# A nanobody against the DUF3303 domain: sixteen-residue loop chemistry examined by single mutations

An exposed tyrosine on a helix was the most distinctive feature of this site. It belonged to a bacterial protein containing a DUF3303 domain, a family whose name marks its function as unknown, and the binder was a nanobody of 123 residues. All structures and all binding outcomes reported here came out of computation; none was measured in a laboratory.

Target sequence: MKKYMIVENFKPDCSSKVYQRHIDKGRMLPDGLYYLHSWLNEDKNVCFQLMETNDEELIAIWTDKWKDLIDFEVYPII

Starting nanobody sequence: QVQLQESGGGLVQAGGSLRLSCAASGQTSGIYIMGWFRQAPGKEREFVALIFLRDAKPYYADSVQGRFTISRDNAETTVYLQMNSLKPEDTAVYYCAALDMGGGSDNDYRTYWGQGTQVTVSS

Predicted complex (target, then binder):
Amino acid sequence: MKKYMIVENFKPDCSSKVYQRHIDKGRMLPDGLYYLHSWLNEDKNVCFQLMETNDEELIAIWTDKWKDLIDFEVYPII
Amino acid sequence: QVQLQESGGGLVQAGGSLRLSCAASGQTSGIYIMGWFRQAPGKEREFVALIFLRDAKPYYADSVQGRFTISRDNAETTVYLQMNSLKPEDTAVYYCAALDMGGGSDNDYRTYWGQGTQVTVSS
Repeated sequence: MKKYMIVENFKPDCSSKVYQRHIDKGRMLPDGLYYLHSWLNEDKNVCFQLMETNDEELIAIWTDKWKDLIDFEVYPII
Repeated sequence: QVQLQESGGGLVQAGGSLRLSCAASGQTSGIYIMGWFRQAPGKEREFVALIFLRDAKPYYADSVQGRFTISRDNAETTVYLQMNSLKPEDTAVYYCAALDMGGGSDNDYRTYWGQGTQVTVSS
């Protein structure tokens, strides 16, 4: 599977809403997209998230569920 | 598995104070966030407060900001909700929640919920 570093930049004043939704609904990952690890910055408004999949379209499907709260940058990695 | 045990609910008059506790037990090393949600009869469950366990950074719902304080015990995976200046509209079942961030082959993180503790604020 190919790995991706996802940079999640929380929209202004949305950080607590991100965590509220995580508690209520989880990551809402589609089948075939896998979470490996993440790191949150000290200000808690940027998350660096390592994921893997065989289907890059699943990343877009997943990020669409969060685009009201989060701006995403997607970096394929080796 | 993680189990959450809540305590401290009860009946209190408006303007009074109450302190809730939630102790996590079991496989707690992956728990990153703990917090409180509440549900009044006929209403949806709503967020109250959360705290990051690593650095104790709190976040609050607007409706409780300045009246409620969430805190943690450094030695144990236990969080507290100090509720001051209570109002009848704070009447609800209060649920503790713990968020395990997950990893490895786990495709989803895990939210653990307590059983709830009743808080009733009389006028």

Residues were numbered sequentially along each chain, so nanobody positions do not follow an antibody numbering scheme. The tyrosine was the target's Y19. Around it lay the polar helix residues S16 and Q20, then H22, I23 and D24, and the loop residues G26 and R27. Strands supplied Y34, Y35, L36 and L40, with the acidic E52 and the basic K44 nearby.

In the starting model, the binder's I33, L50 and F52 sat against Y19, while its L99, T111 and W113 covered I23. Two charge pairs framed the site: binder R45 with target D24, and binder D55 with target K44. The third binding loop, CDR3, reached R27 through M101 and D108.

Each trial changed one binder residue in the parent, the best design up to that point. A mutation was carried forward only when the new design was predicted to bind better than the parent.

## 1. S to R at position 105

S105 lay in CDR3 and made no steady contact with the target. The mutation replaced a small polar side chain with a long, positively charged one. It was predicted to be advantageous, and the mutated design became the parent. R105 packed against the target's Y34 and formed a salt bridge with E52. The likely reason was charge: the new side chain met an acidic residue that the serine had left unpaired.

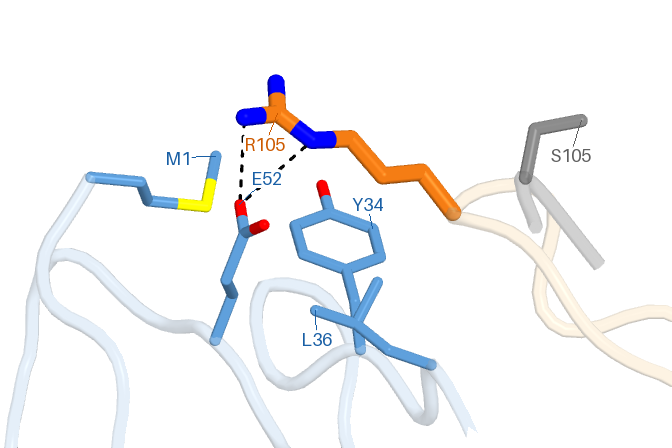
Close-up of S to R at position 105, with the old side chain in gray, the new one in orange and target residues M1, Y34, L36 and E52 in blue. The close-ups each come from a single predicted structure, whose polar contacts are dashed; the text goes by what most predictions agree on, which may be fewer bonds.

## 2. L to W at position 50

L50, in CDR2, packed against the target's Y19. Tryptophan kept the hydrophobic character but was much larger. The mutation was predicted to be severely damaging, and the parent was kept. The model no longer placed the binder with confidence, so no new contacts could be read. Excess bulk in a spot that had held a leucine may be the cause.

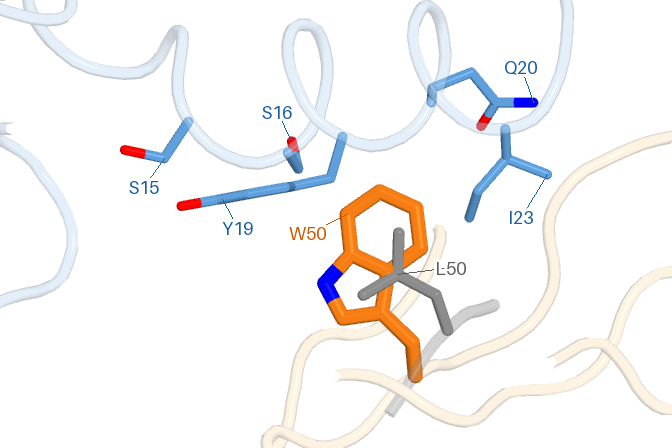
Close-up of L to W at position 50, with the old side chain in gray, the new one in orange and target residues S15, S16, Y19, Q20 and I23 in blue.

## 3. G to A at position 104

G104, next to R105 in CDR3, only grazed the target's Y35 and L36. Alanine added a single methyl group. Predicted affinity rose, and the mutation was carried forward. A104 now packed against L36, and the backbone of R105 gained a hydrogen bond with the backbone of Y35. A small hydrophobic group beside a leucine was probably favorable, and alanine is also less flexible than glycine.

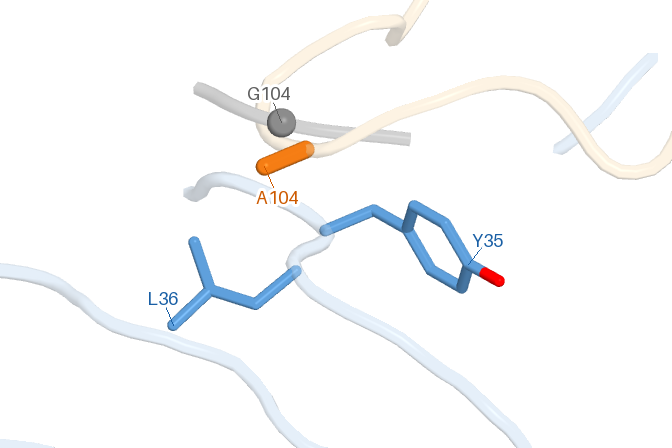
Close-up of G to A at position 104, with the old side chain in gray, the new one in orange and target residues Y35 and L36 in blue.

## 4. M to F at position 101

M101, in CDR3, held the target's R27 through a backbone hydrogen bond. Phenylalanine exchanged a flexible side chain for a rigid aromatic ring. The design was predicted to bind more weakly, and the parent stood. F101 kept the same backbone hydrogen bond, so the listed contacts did not explain the loss. The ring's stiffness and bulk may have suited the loop poorly.

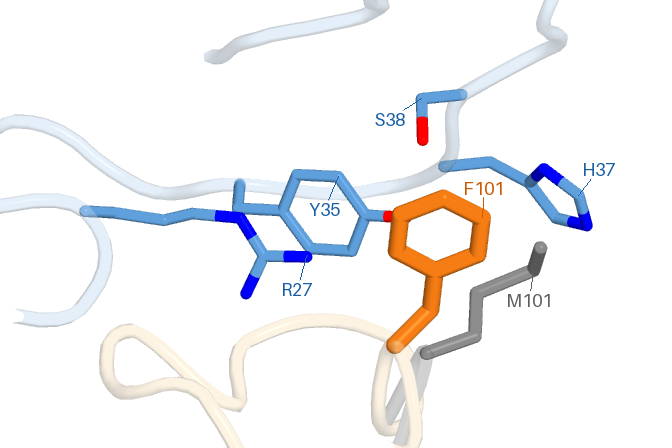
Close-up of M to F at position 101, with the old side chain in gray, the new one in orange and target residues R27, Y35, H37 and S38 in blue.

## 5. R to W at position 105

In the parent, R105 packed on the target's Y34, shared a backbone hydrogen bond with Y35 and formed the salt bridge with E52. Tryptophan offered a large aromatic surface without a charge. This mutation was expected to reduce affinity and was not adopted. W105 packed on M1, Y34 and L36 and retained the backbone bond to Y35, but the salt bridge was gone. The extra hydrophobic contact apparently did not repay the lost charge pairing.

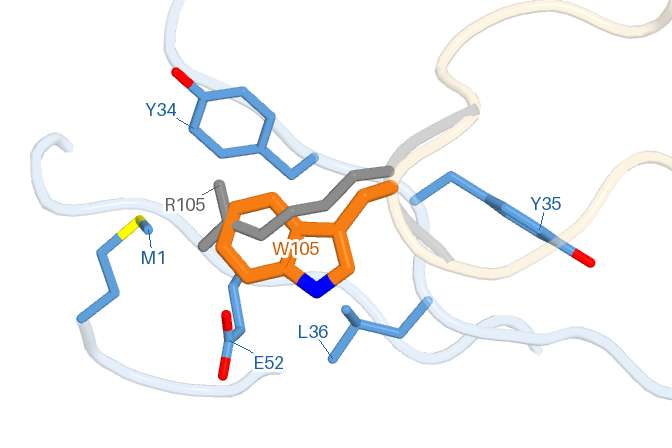
Close-up of R to W at position 105, with the old side chain in gray, the new one in orange and target residues M1, Y34, Y35, L36 and E52 in blue.

## 6. A to W at position 104

A104 packed against the target's L36. Here the mutation tested a very large side chain in place of a very small one. It was predicted to be neutral, and the parent was retained. W104 still packed on L36, while the neighboring R105 lost its packing on Y34. Any benefit from the larger surface may have been offset by that loss.

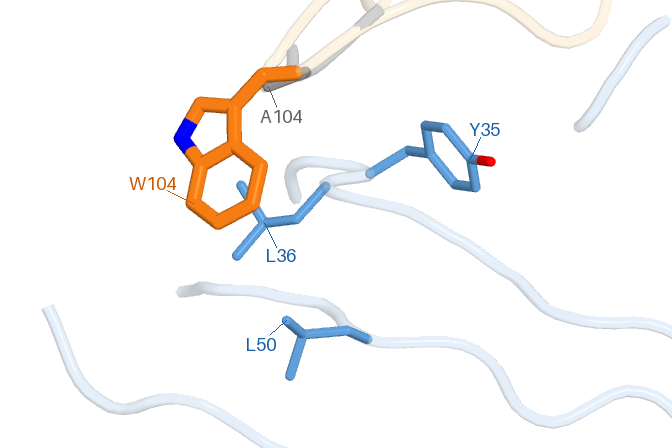
Close-up of A to W at position 104, with the old side chain in gray, the new one in orange and target residues Y35, L36 and L50 in blue.

## 7. F to M at position 52

F52, in CDR2, packed on three target residues: Y19, L40 and K44. Methionine remained hydrophobic but lacked the aromatic ring. Predicted affinity fell sharply, and the parent was unchanged. M52 kept Y19 and K44 but lost L40. Elsewhere, K57 no longer packed on K44 and R105 no longer packed on Y34, although Y109 gained a hydrogen bond to H22. The flat, rigid ring was probably better suited to this mixed aromatic and aliphatic surface.

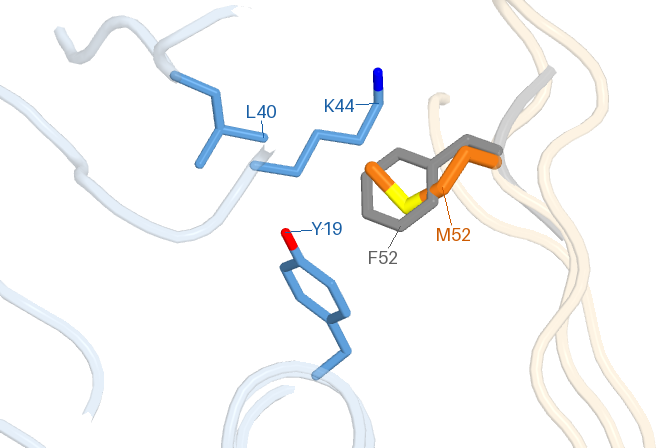
Close-up of F to M at position 52, with the old side chain in gray, the new one in orange and target residues Y19, L40 and K44 in blue.

## 8. L to F at position 99

L99, at the start of CDR3, packed on the target's H22 and I23. Phenylalanine was again hydrophobic, but larger and aromatic. It was predicted to be deleterious, and the parent remained in place. F99 touched the same two residues, so the contacts gave no explanation. A tight fit around the leucine, with little room for a ring, is one possibility.

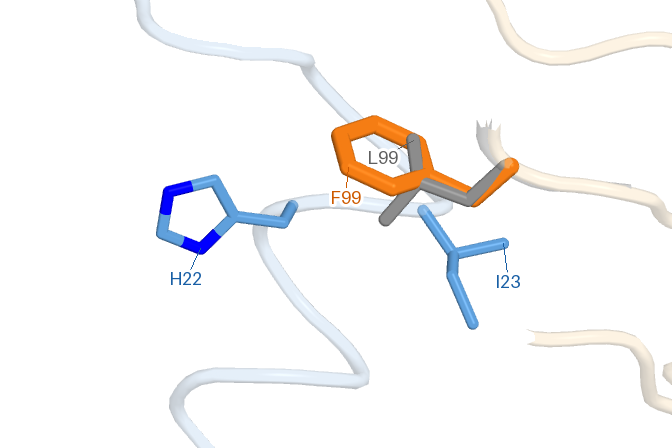
Close-up of L to F at position 99, with the old side chain in gray, the new one in orange and target residues H22 and I23 in blue.

## 9. T to I at position 111

T111, near the end of CDR3, packed on the target's I23, and its side chain formed a hydrogen bond to the I23 backbone. Isoleucine had a similar branched shape but no hydroxyl. The mutated design was predicted to bind more weakly and was set aside. I111 still packed on I23 without the hydrogen bond, and D106 gained a backbone hydrogen bond to R27. Losing the hydroxyl's polar contact was the likeliest cost.

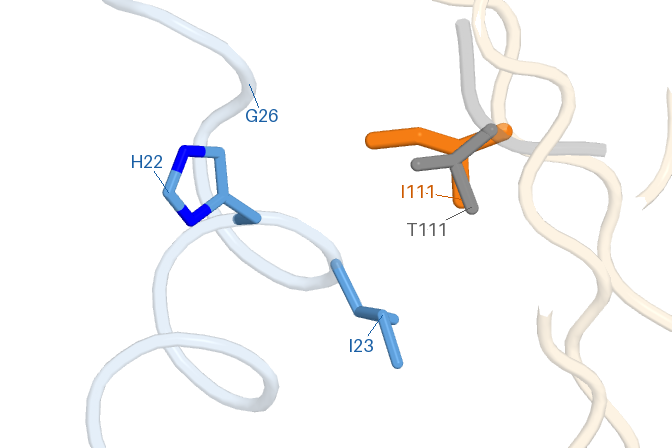
Close-up of T to I at position 111, with the old side chain in gray, the new one in orange and target residues H22, I23 and G26 in blue.

## 10. Y to G at position 109

Y109, in CDR3, made no steady contact with the target in the parent. Glycine removed its entire side chain. The change was predicted to be beneficial, and it entered the parent. G109 itself only brushed H22 and R27. The larger differences were nearby: M101 now packed on Y19 and H22, and the backbone of D106 gained a hydrogen bond to R27. Removing an idle bulky group may have let the loop settle closer to the target.

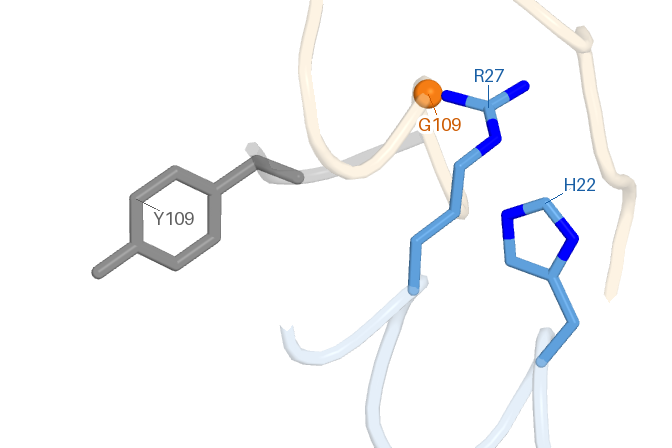
Close-up of Y to G at position 109, with the old binder laid onto the new pose, the old side chain in gray, the new residue in orange and target residues H22 and R27 in blue.

## 11. L to Y at position 50

In this parent, L50 made only light contact with the target's S16, Y19 and Q20. Tyrosine brought a ring and a hydroxyl. The mutation was predicted to be damaging, and the parent held. Y50 in fact packed on S16, Y19, Q20 and I23, more than the leucine had touched. However, K57 lost its packing on K44 and M101 lost its packing on Y19. The larger side chain may have gained local contact at the expense of its surroundings.

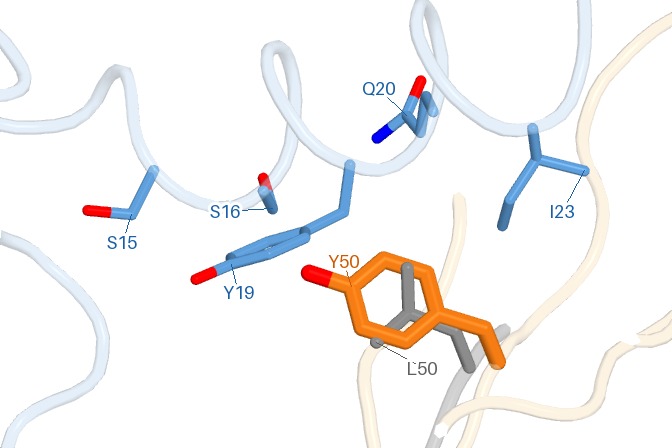
Close-up of L to Y at position 50, with the old side chain in gray, the new one in orange and target residues S15, S16, Y19, Q20 and I23 in blue.

## 12. D to Y at position 108

D108, in CDR3, was well engaged: its backbone bonded to the target's H22, its side chain bonded to the backbone of R27, and it packed on G26. Tyrosine was larger and uncharged. Affinity was predicted to drop, and the parent was kept. Y108 merely skimmed G26, R27 and D31. M101 lost its packing on Y19 and H22, and N107 lost a backbone hydrogen bond to R27. The compact acidic side chain probably suited this polar turn better than a bulky ring.

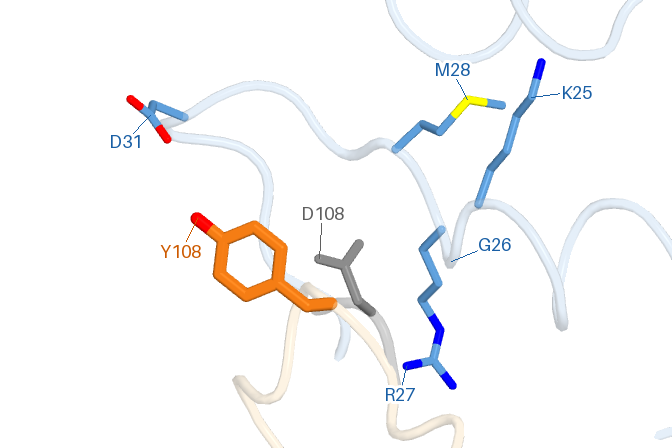
Close-up of D to Y at position 108, with the old side chain in gray, the new one in orange and target residues K25, G26, R27, M28 and D31 in blue.

## 13. M to L at position 101

M101 now packed on the target's Y19 and H22 and kept its backbone hydrogen bond to R27. Leucine was also aliphatic, but shorter and branched. The design was predicted to bind more tightly and became the parent. L101 kept the bond to R27 but not the packing on Y19 and H22, while Y59 gained packing on K44. The contacts did not clearly account for the gain; a less flexible side chain may have cost less to hold in place.

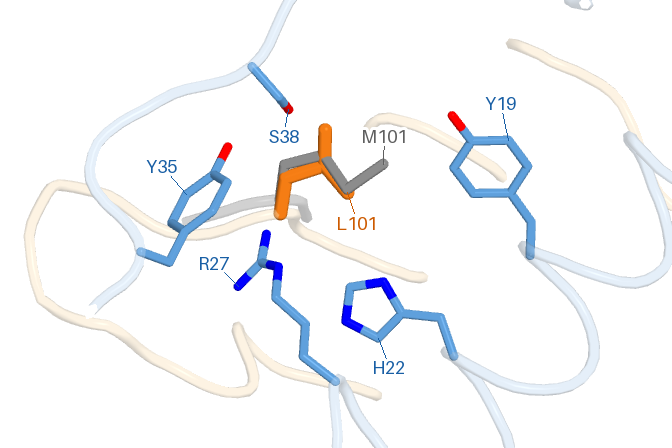
Close-up of M to L at position 101, with the old side chain in gray, the new one in orange and target residues Y19, H22, R27, Y35 and S38 in blue.

## 14. I to N at position 33

I33, in CDR1, packed on the target's Y19. Asparagine substituted a polar amide for a greasy branched chain. This was expected to reduce affinity, and the parent was unaltered. N33 had only a glancing contact with I23. F37 gained packing on D24, and L50 and Y59 gained packing on Y19, but Y32 lost Y19, and D108 lost its backbone bond to H22 and its packing on G26. A polar group was probably a poor partner for the tyrosine's ring.

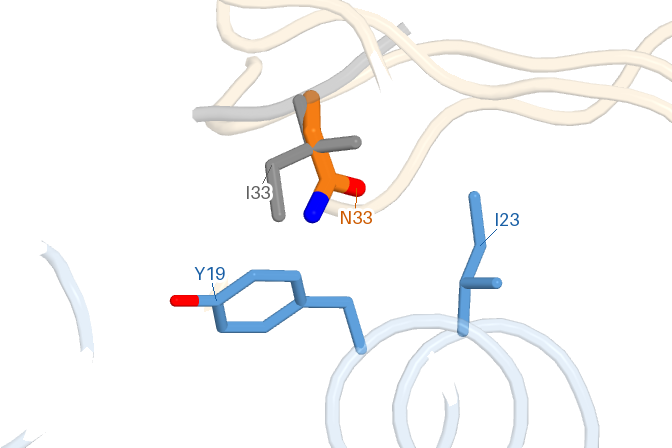
Close-up of I to N at position 33, with the old side chain in gray, the new one in orange and target residues Y19 and I23 in blue.

## 15. Y to N at position 59

Y59, at the edge of CDR2, packed on the target's S16 and K44. Asparagine was polar too, but smaller and not aromatic. Predicted affinity declined, and the mutation was not carried forward. N59 stayed against S16 but lost K44. The shorter side chain likely gave up the contact that the tyrosine's ring had made with the lysine.

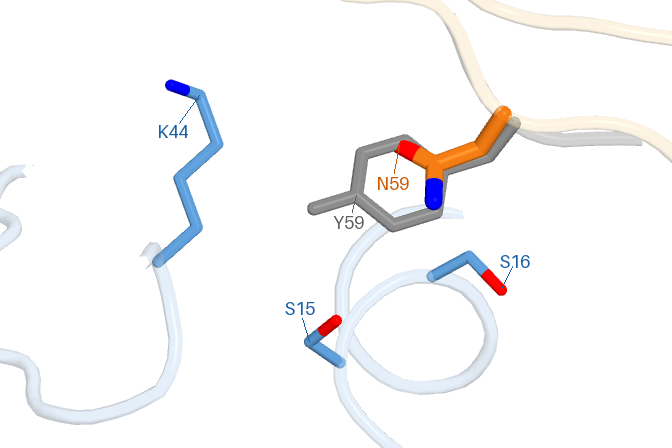
Close-up of Y to N at position 59, with the old side chain in gray, the new one in orange and target residues S15, S16 and K44 in blue.

## 16. L to P at position 50

L50 packed on the target's S16 in this parent. Proline was smaller than leucine and restricted the backbone. The mutation was predicted to be highly deleterious, and the parent stood. The binder again had no reliable placement, leaving no contacts to interpret. Proline's rigid ring may have disturbed the local shape of CDR2.

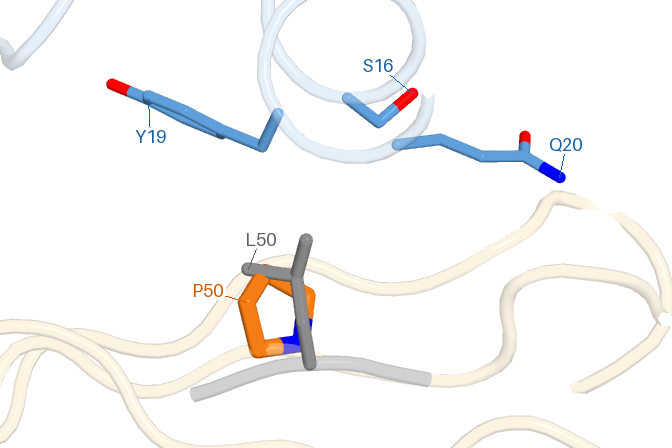
Close-up of L to P at position 50, with the old side chain in gray, the new one in orange and target residues S16, Y19 and Q20 in blue.

## The best design

The best design was the parent after trial 13, carrying R105, A104, G109 and L101. It was predicted to bind far more tightly than the starting nanobody, and its interface was modelled with confidence.

Final nanobody sequence: QVQLQESGGGLVQAGGSLRLSCAASGQTSGIYIMGWFRQAPGKEREFVALIFLRDAKPYYADSVQGRFTISRDNAETTVYLQMNSLKPEDTAVYYCAALDLGGARDNDGRTYWGQGTQVTVSS

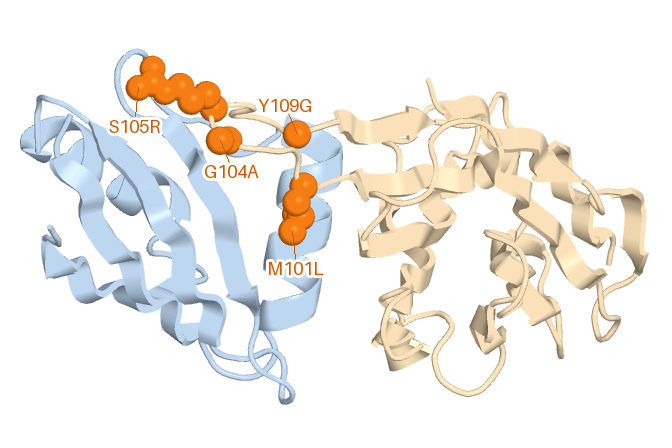
The whole final complex, with the target in pale blue, the binder in pale orange and the side chains that differ from the start shown as orange spheres.

## What this target wants from a binder

The predictions favored a hydrophobic center around the target's Y19, with charged and polar contacts around it. At position 52, phenylalanine was strongly preferred to methionine. Position 33 favored isoleucine over asparagine, and position 59 favored tyrosine over asparagine. Position 50 favored leucine: tryptophan, tyrosine and proline were all predicted to be worse, even though tyrosine made more contacts.

In CDR3, arginine at position 105 was the clearest match, since both serine and tryptophan lacked its charge pairing with E52. Position 104 favored alanine over glycine, with no further gain from tryptophan. Aspartate at 108 and threonine at 111 used their side chains to reach the target's backbone, and the replacements tested there lost those bonds. Leucine was favored over phenylalanine at 99. It was also favored over methionine at 101, where phenylalanine had fallen short in an earlier parent; the reason remained unclear. At 109, glycine was preferred to a tyrosine that had no steady contact.

The charge pairs of binder R45 with D24 and binder D55 with K44 persisted in the final model. Neither was tested by mutation, so keeping them is a sensible precaution rather than a demonstrated need. The predictions advise against adding bulk at positions 50 and 99, giving up the aromatic rings at 52 and 59, or trading the charge at 105 for hydrophobic surface. They also show that counting contacts alone is a poor guide: a mutation can touch more of the target and still be predicted to bind more weakly.